# Designing a helical minibinder against YbeY

Aromatic rings offer a binder something to pack against, but charged neighbors complicate the job: covering a carboxylate strips away water that a polar partner has to replace. That was the problem at this site on the endoribonuclease YbeY from an unclassified Spirochaetota bacterium, where phenylalanines and tyrosines lay among glutamates and arginines across strands, a helix and a long loop.

Target sequence: MVRIEVFGEGVRFPCRGISRKKIREIAAAAAGFLELDNSLVTVVIADDAYIRAINSRYRGHDTPTDVLSFPGRETPFPRVTERREDIGEIYLSMDRAVGQADEYRVLPIDEIKRLIVHGMLHLVGYDHERSRRDKVEMERKEEEILRKMTSSPPVPPSPQ

Starting binder: MSRYERLSPSEKRRLRFLIRQLIREAVFAGAMSREEAREFAEASERAKSAEELFDLVARLLGRGSAPGVFSERTLEQIARLFEELAARADQ

The 91-residue binder laid its first helix across the target's strands and reached the loop around target Phe77, with help from helix 2. Helix 4 sat by target Glu9 and Tyr50. Each trial mutated the best design so far, called the parent. All structures and outcomes here were predicted by computation, and none was checked at the bench.

## Trial 1: Arg24Tyr

Per the model, binding after Arg24Tyr moved downward from the parent. Binder Arg24, in helix 1, had packed against target Tyr58, Phe70 and Phe77, formed a salt bridge with Glu89 and hydrogen-bonded to Tyr91. The mutant could not be placed reliably on the target. Tyrosine might seem at home among those rings, but it probably could not replace the positive charge.

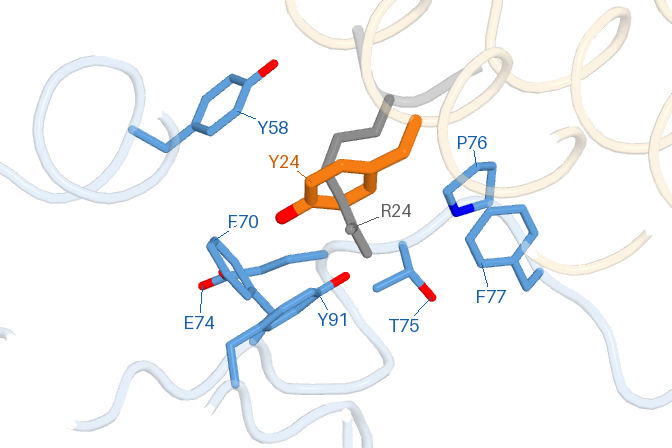
Arg24Tyr near target Tyr58, Phe70, Phe77 and Tyr91, with the old side chain gray, the new one orange and target residues blue. Dashes in these pictures mark polar contacts in a single prediction; some don't hold up in repeat predictions, and the text doesn't count them.

## Trial 2: Arg20Asn

Arg20Asn made a weaker predicted binder than the parent. One helical turn before position 24, binder Arg20 had rested on target Phe77 and paired with Glu89. Asparagine is shorter and neutral, so it plausibly fell short in both roles, though no dependable pose emerged to show this.

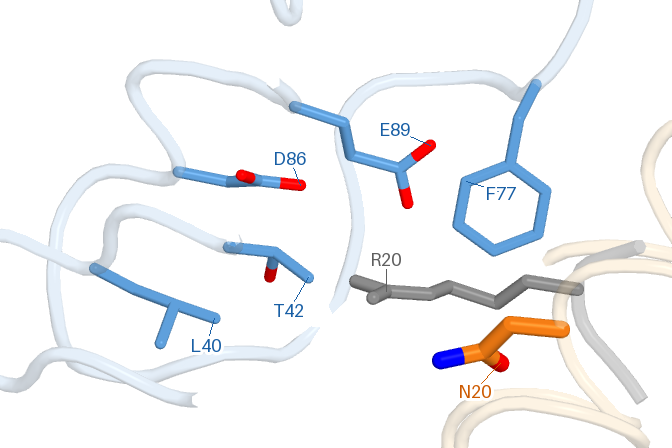
Arg20Asn with target Thr42, Phe77, Asp86 and Glu89.

## Trial 3: Phe28Ile

With Phe28Ile, computed binding went down. Binder Phe28, near the end of helix 1, had packed against target Tyr58, and the mutant's position was left uncertain. Isoleucine is still hydrophobic, but it branches close to the backbone, a shape that may have suited this contact poorly.

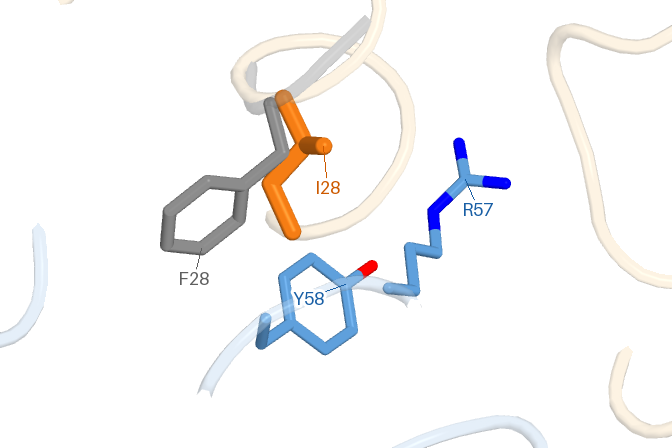
Phe28Ile laid onto the parent's pose, beside target Arg57 and Tyr58.

## Trial 4: Arg14His + Ala41Glu + Leu60Val

The model put binding after Arg14His + Ala41Glu + Leu60Val below the parent's. Binder Arg14 had packed on target Phe7 and formed a salt bridge with Glu9. Binder Ala41, in helix 2, had fitted against target Phe77 and Pro78, while Leu60 in helix 3 made no lasting contact. No clear complex formed. Pushing a carboxylate against a nonpolar loop could have been costly, but the trial did not separate the three mutations.

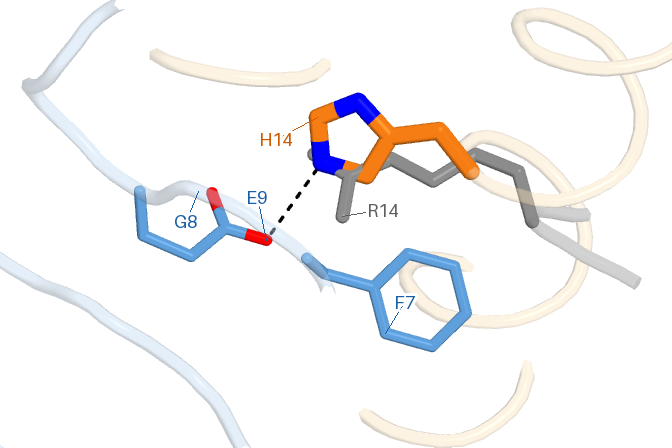
Arg14His beside target Phe7, Gly8 and Glu9.

## Trial 5: Arg24Met + Glu25Arg + Ala29Gln

The Arg24Met + Glu25Arg + Ala29Gln variant was predicted to bind more weakly, and its docking was unresolved. Methionine kept a flexible chain at binder position 24 but had no charge for target Glu89. Binder Glu25 had made a backbone hydrogen bond with target Tyr58, and its replacement brought positive charge near target Arg57. Binder Ala29 had no regular partner. Either charge change may have contributed.

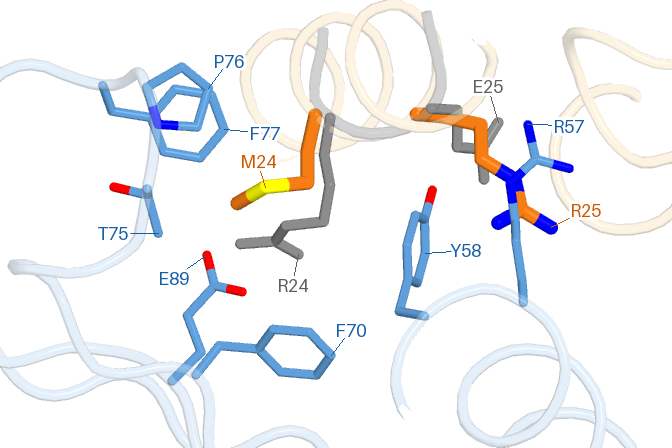
Arg24Met + Glu25Arg laid onto the parent's pose, near target Arg57, Tyr58, Phe77 and Glu89.

## Trial 6: Arg24Phe

Arg24Phe lowered modelled binding. Phenylalanine offered a ring to the target's aromatic cluster, but could make neither the salt bridge to Glu89 nor the hydrogen bond to Tyr91. As with tyrosine, there was no trustworthy pose. Together, the two results suggested that packing alone could not do this arginine's job.

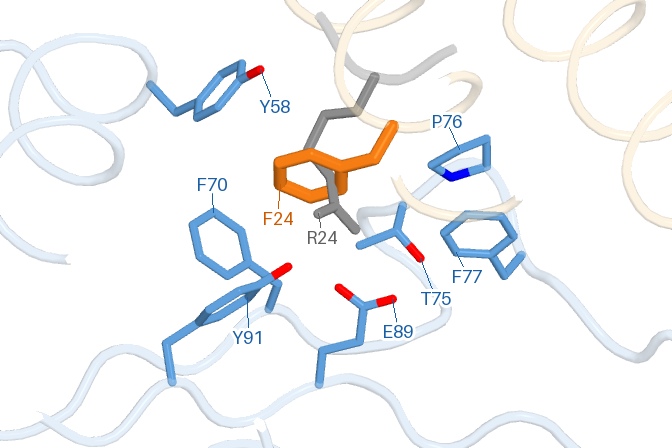
Arg24Phe among target Tyr58, Phe70, Phe77, Glu89 and Tyr91.

## Trial 7: Arg24Phe + Arg34Val + Arg73Leu

Relative to the parent, Arg24Phe + Arg34Val + Arg73Leu moved predicted binding downward. Binder Arg34, in helix 2, had only grazed target Thr75 and Pro76. Binder Arg73, in helix 4, had paired with target Asp47 and packed on Tyr50. The complex was again poorly defined. Since Arg24Phe had been unfavorable alone, this said little about the other two mutations.

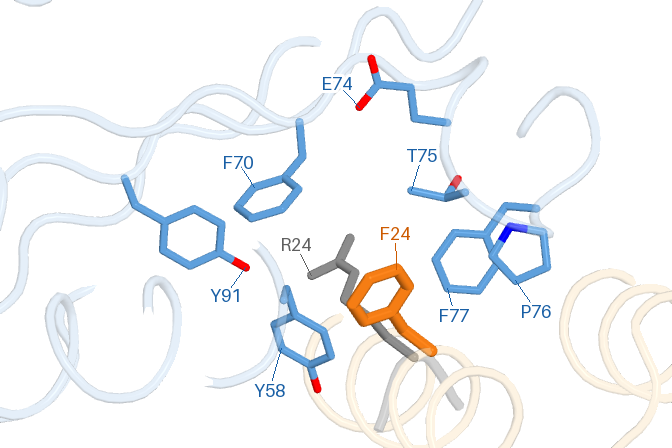
Arg24Phe with target Tyr58, Phe70, Phe77 and Tyr91.

## Trial 8: Gly68Ser

Gly68Ser was about as effective a binder as the parent in the model. In the loop before helix 4, binder Gly68 had brushed target Arg57, and serine made a backbone hydrogen bond to it. A bond through the main chain needs no particular side chain, which may explain the indifference. The starting design remained the parent.

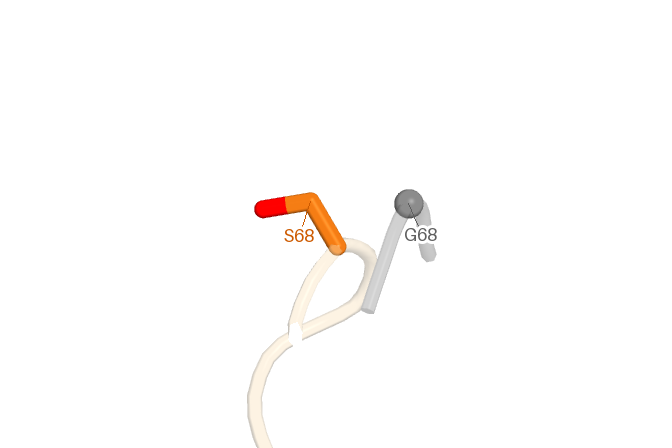
Gly68Ser, with no target residue close enough to be drawn.

## Trial 9: Arg34Glu

For Arg34Glu, expected binding fell. Binder Arg34 had made only glancing contact with target Thr75 and Pro76, so lost packing hardly explained the result, and the mutant gave no convincing pose. Repulsion between the new carboxylate and nearby target Glu74 was one possibility.

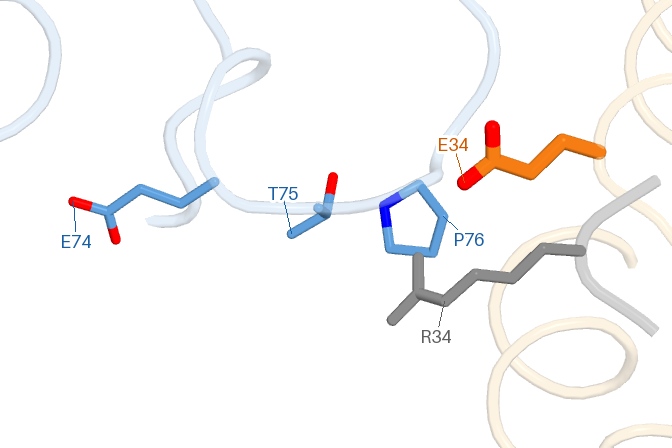
Arg34Glu near target Glu74, Thr75 and Pro76.

## Trial 10: Phe17Met + Glu42Val

Per the model, binding after Phe17Met + Glu42Val moved neither up nor down, although the binder took a different pose. Binder Phe17 had covered Phe7, Thr42 and Val44 on the target's strands, whereas methionine kept only Phe7. In helix 2, binder position 42 traded a faint touch on target Pro78 for one on Glu82. The altered pose made this weak evidence that methionine could substitute for the ring, and the pair was not kept.

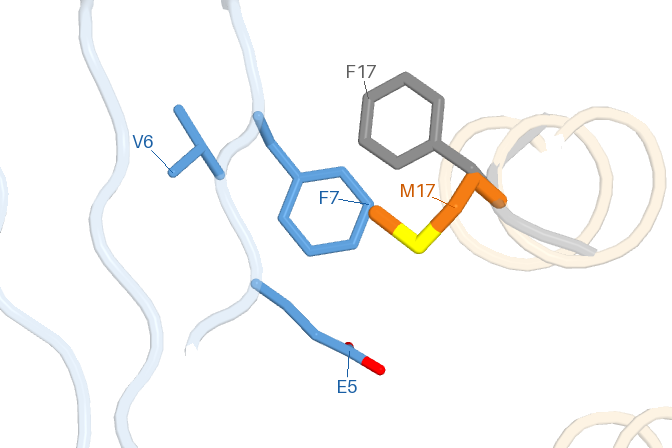
Phe17Met with the old binder laid onto the new pose, beside target Glu5, Val6 and Phe7.

## Trial 11: Arg14His

On its own, Arg14His made a stronger predicted binder and became the new parent. Histidine kept the packing on target Phe7 and replaced the salt bridge to Glu9 with packing and a hydrogen bond. A compact polar ring seemed to suit these adjacent aromatic and acidic partners.

Elsewhere, binder Arg13 gained contact with target Phe7, and binder Phe17 with target Glu89. Binder Arg20 lost its bridge to Glu89 and approached the like-charged target Arg79, while binder Ala37 left target Pro76. In hindsight, the loss in trial 4 probably involved Ala41Glu, Leu60Val or both.

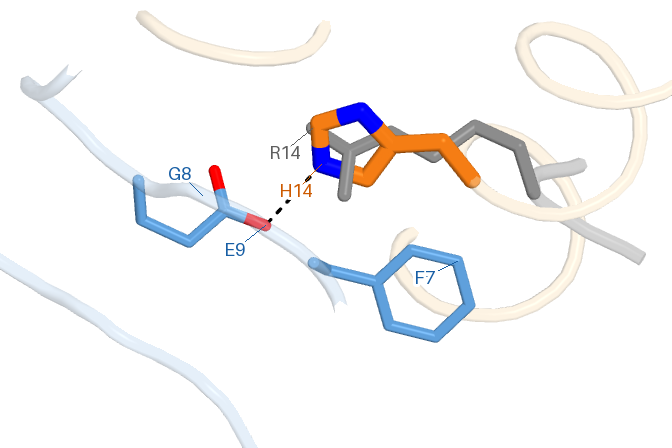
Arg14His with target Phe7, Gly8 and Glu9.

## Trial 12: Arg13Phe + Val69Gln

With Arg13Phe + Val69Gln, computed binding dropped sharply and no reliable arrangement remained. Binder Arg13 had packed on target Phe7, close to the like-charged Arg3, and binder Val69 had made a backbone hydrogen bond with target Arg57. Removing a possible repulsion evidently was not enough. Phenylalanine may have suited the charged surroundings badly, or glutamine may have unsettled the binder's loop, but the contacts did not explain so large a loss.

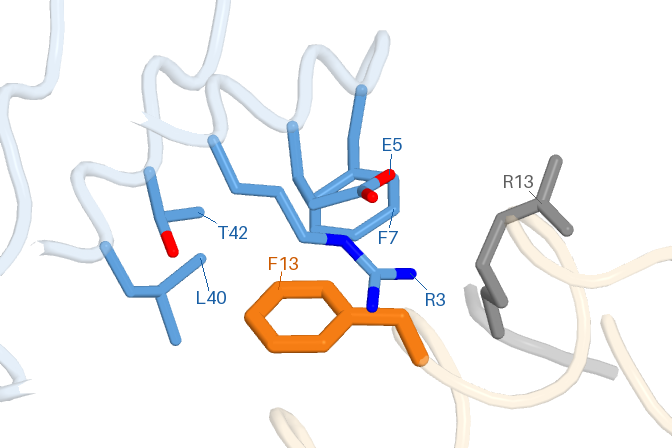
Arg13Phe near target Arg3, Glu5 and Phe7.

## Trial 13: Ser10Gln + Glu45Ala + Arg73His

Modelled binding rose after Ser10Gln + Glu45Ala + Arg73His, and all three were carried forward. Binder Ser10, early in helix 1, had scarcely reached target Arg20. The longer glutamine packed against it and hydrogen-bonded to the backbone of target Val6.

Binder Glu45 had packed along target Arg79, Val80 and Thr81, hydrogen-bonding to the latter two, while alanine kept only the Thr81 packing. Binder His73 preserved the packing that arginine had in the parent, on target Tyr50 and Ala53. Glutamine's reach was an attractive explanation, but no variant isolated it.

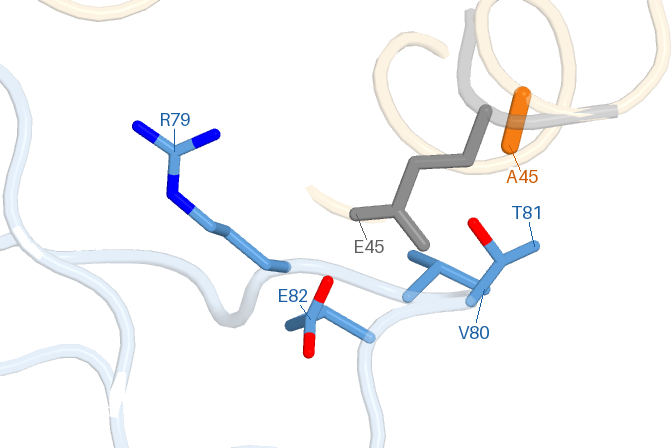
Glu45Ala beside target Arg79, Val80, Thr81 and Glu82.

## Trial 14: Gln77Ser + Phe82Arg

Gln77Ser + Phe82Arg was a stronger binder in the prediction and took over as parent. Both positions lay in helix 4. Binder Gln77 had packed on target Glu9 and hydrogen-bonded to the backbone of Gly10, whereas serine bonded to Glu9 itself. Binder position 82 had no steady target contact before or after. Meanwhile, binder Gln21 gained a hydrogen bond to target Glu89, and binder His14 lost its packing on Glu9. A small hydroxyl may have suited the glutamate, though an indirect effect of Arg82 remained possible.

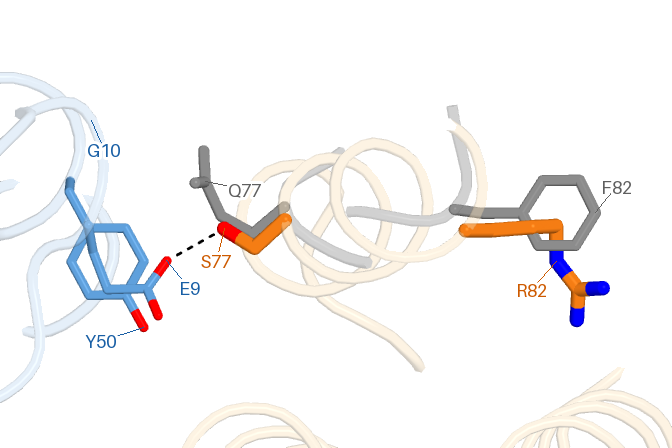
Gln77Ser + Phe82Arg, with target Glu9, Gly10 and Tyr50.

## Trial 15: Gln21Leu

Predicted binding went down with Gln21Leu. Binder Gln21, in the middle of helix 1, had hydrogen-bonded to target Glu89 and Tyr91, but leucine only skimmed Tyr91. Neighboring contacts shuffled too: binder Phe17 moved from target Tyr91 to Glu89, and binder Arg24 lost its packing on target Tyr58. New contacts from binder Glu25 to target Tyr58 and binder Ser71 to target Arg57 did not compensate. Leucine likely left polar target groups without a partner.

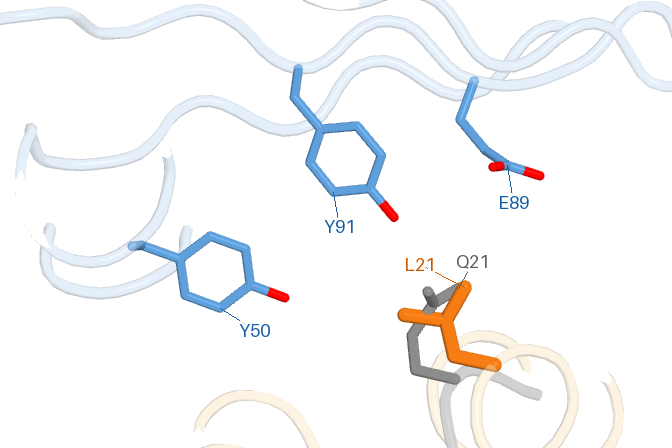
Gln21Leu near target Tyr50, Glu89 and Tyr91.

## Trial 16: Ala50Ser

According to the model, Ala50Ser left binding about where it was. Neither residue at this position in the binder's helix 3 made lasting contact with the target, so the added hydroxyl presumably had little to influence. The parent was retained.

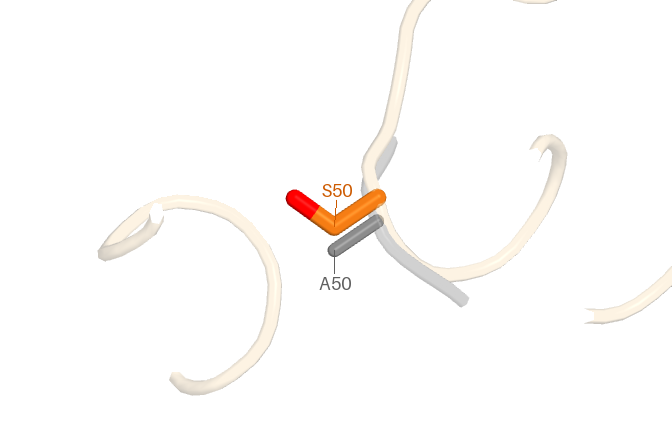
Ala50Ser, with no target residue near enough to be shown.

## Trial 17: Phe28Leu + Ala45Glu

The Phe28Leu + Ala45Glu variant roughly matched the parent in predicted binding and was not adopted. Binder Leu28 kept phenylalanine's contact with target Tyr58 but lost Arg57. Restoring binder Glu45 recovered the packing and hydrogen bonds along the target's loop. Binder Arg13 also gained a salt bridge to target Glu5, while binder Gln21 lost its bond to target Glu89. Gains and losses may have cancelled, or both mutations may have been nearly neutral. Leucine's showing hinted that position 28 did not strictly need a ring.

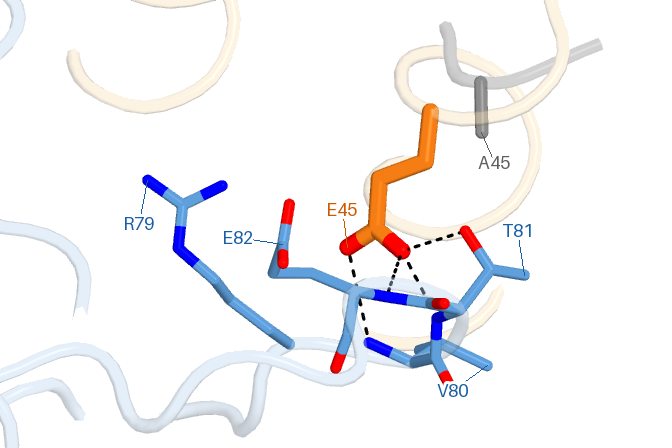
Ala45Glu with target Arg79, Val80, Thr81 and Glu82.

## The resulting design

The best design came from trial 14 and carried Ser10Gln + Arg14His + Glu45Ala + Arg73His + Gln77Ser + Phe82Arg. Its predicted binding was far better than the starting design's, and its interface was modelled with confidence.

Final binder: MSRYERLSPQEKRHLRFLIRQLIREAVFAGAMSREEAREFAEASARAKSAEELFDLVARLLGRGSAPGVFSEHTLESIARLREELAARADQ

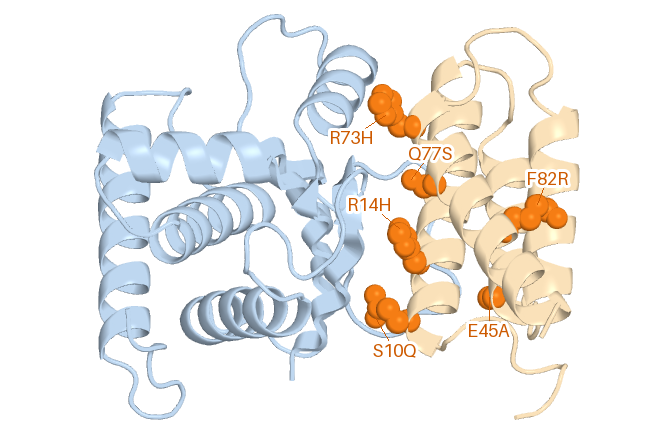
The whole final complex, with the target pale blue, the binder pale orange and side chains that differ from the start as orange spheres.

## What this target wants

The predictions favored a first helix that combined packing with polar partners for the target's acids. Binder Arg24 lay against target Tyr58 and paired with Glu89, while binder Arg20 lay against Phe77 and ended up paired with Asp86. Both positions seemed to need a long, positive side chain. Binder Gln21 supplied hydrogen bonds to target Glu89 and Tyr91. Broad hydrophobic packing came from binder Phe17 on the target's strands and binder Phe28 on target Arg57 and Tyr58.

Around target Glu9, the model favored compact hydrogen-bonding residues: His14 on its own evidence, and Ser77 as part of a pair. Binder Gln10, Ala45 and His73 were supported only as a group.

The predictions argued against aromatics at binder position 24, asparagine at 20, leucine at 21, isoleucine at 28 and glutamate at 34. Combinations containing Ala41Glu or Arg13Phe + Val69Gln also called for caution. Despite the site's many rings, the favored designs kept polar and charged side chains where those rings met carboxylates.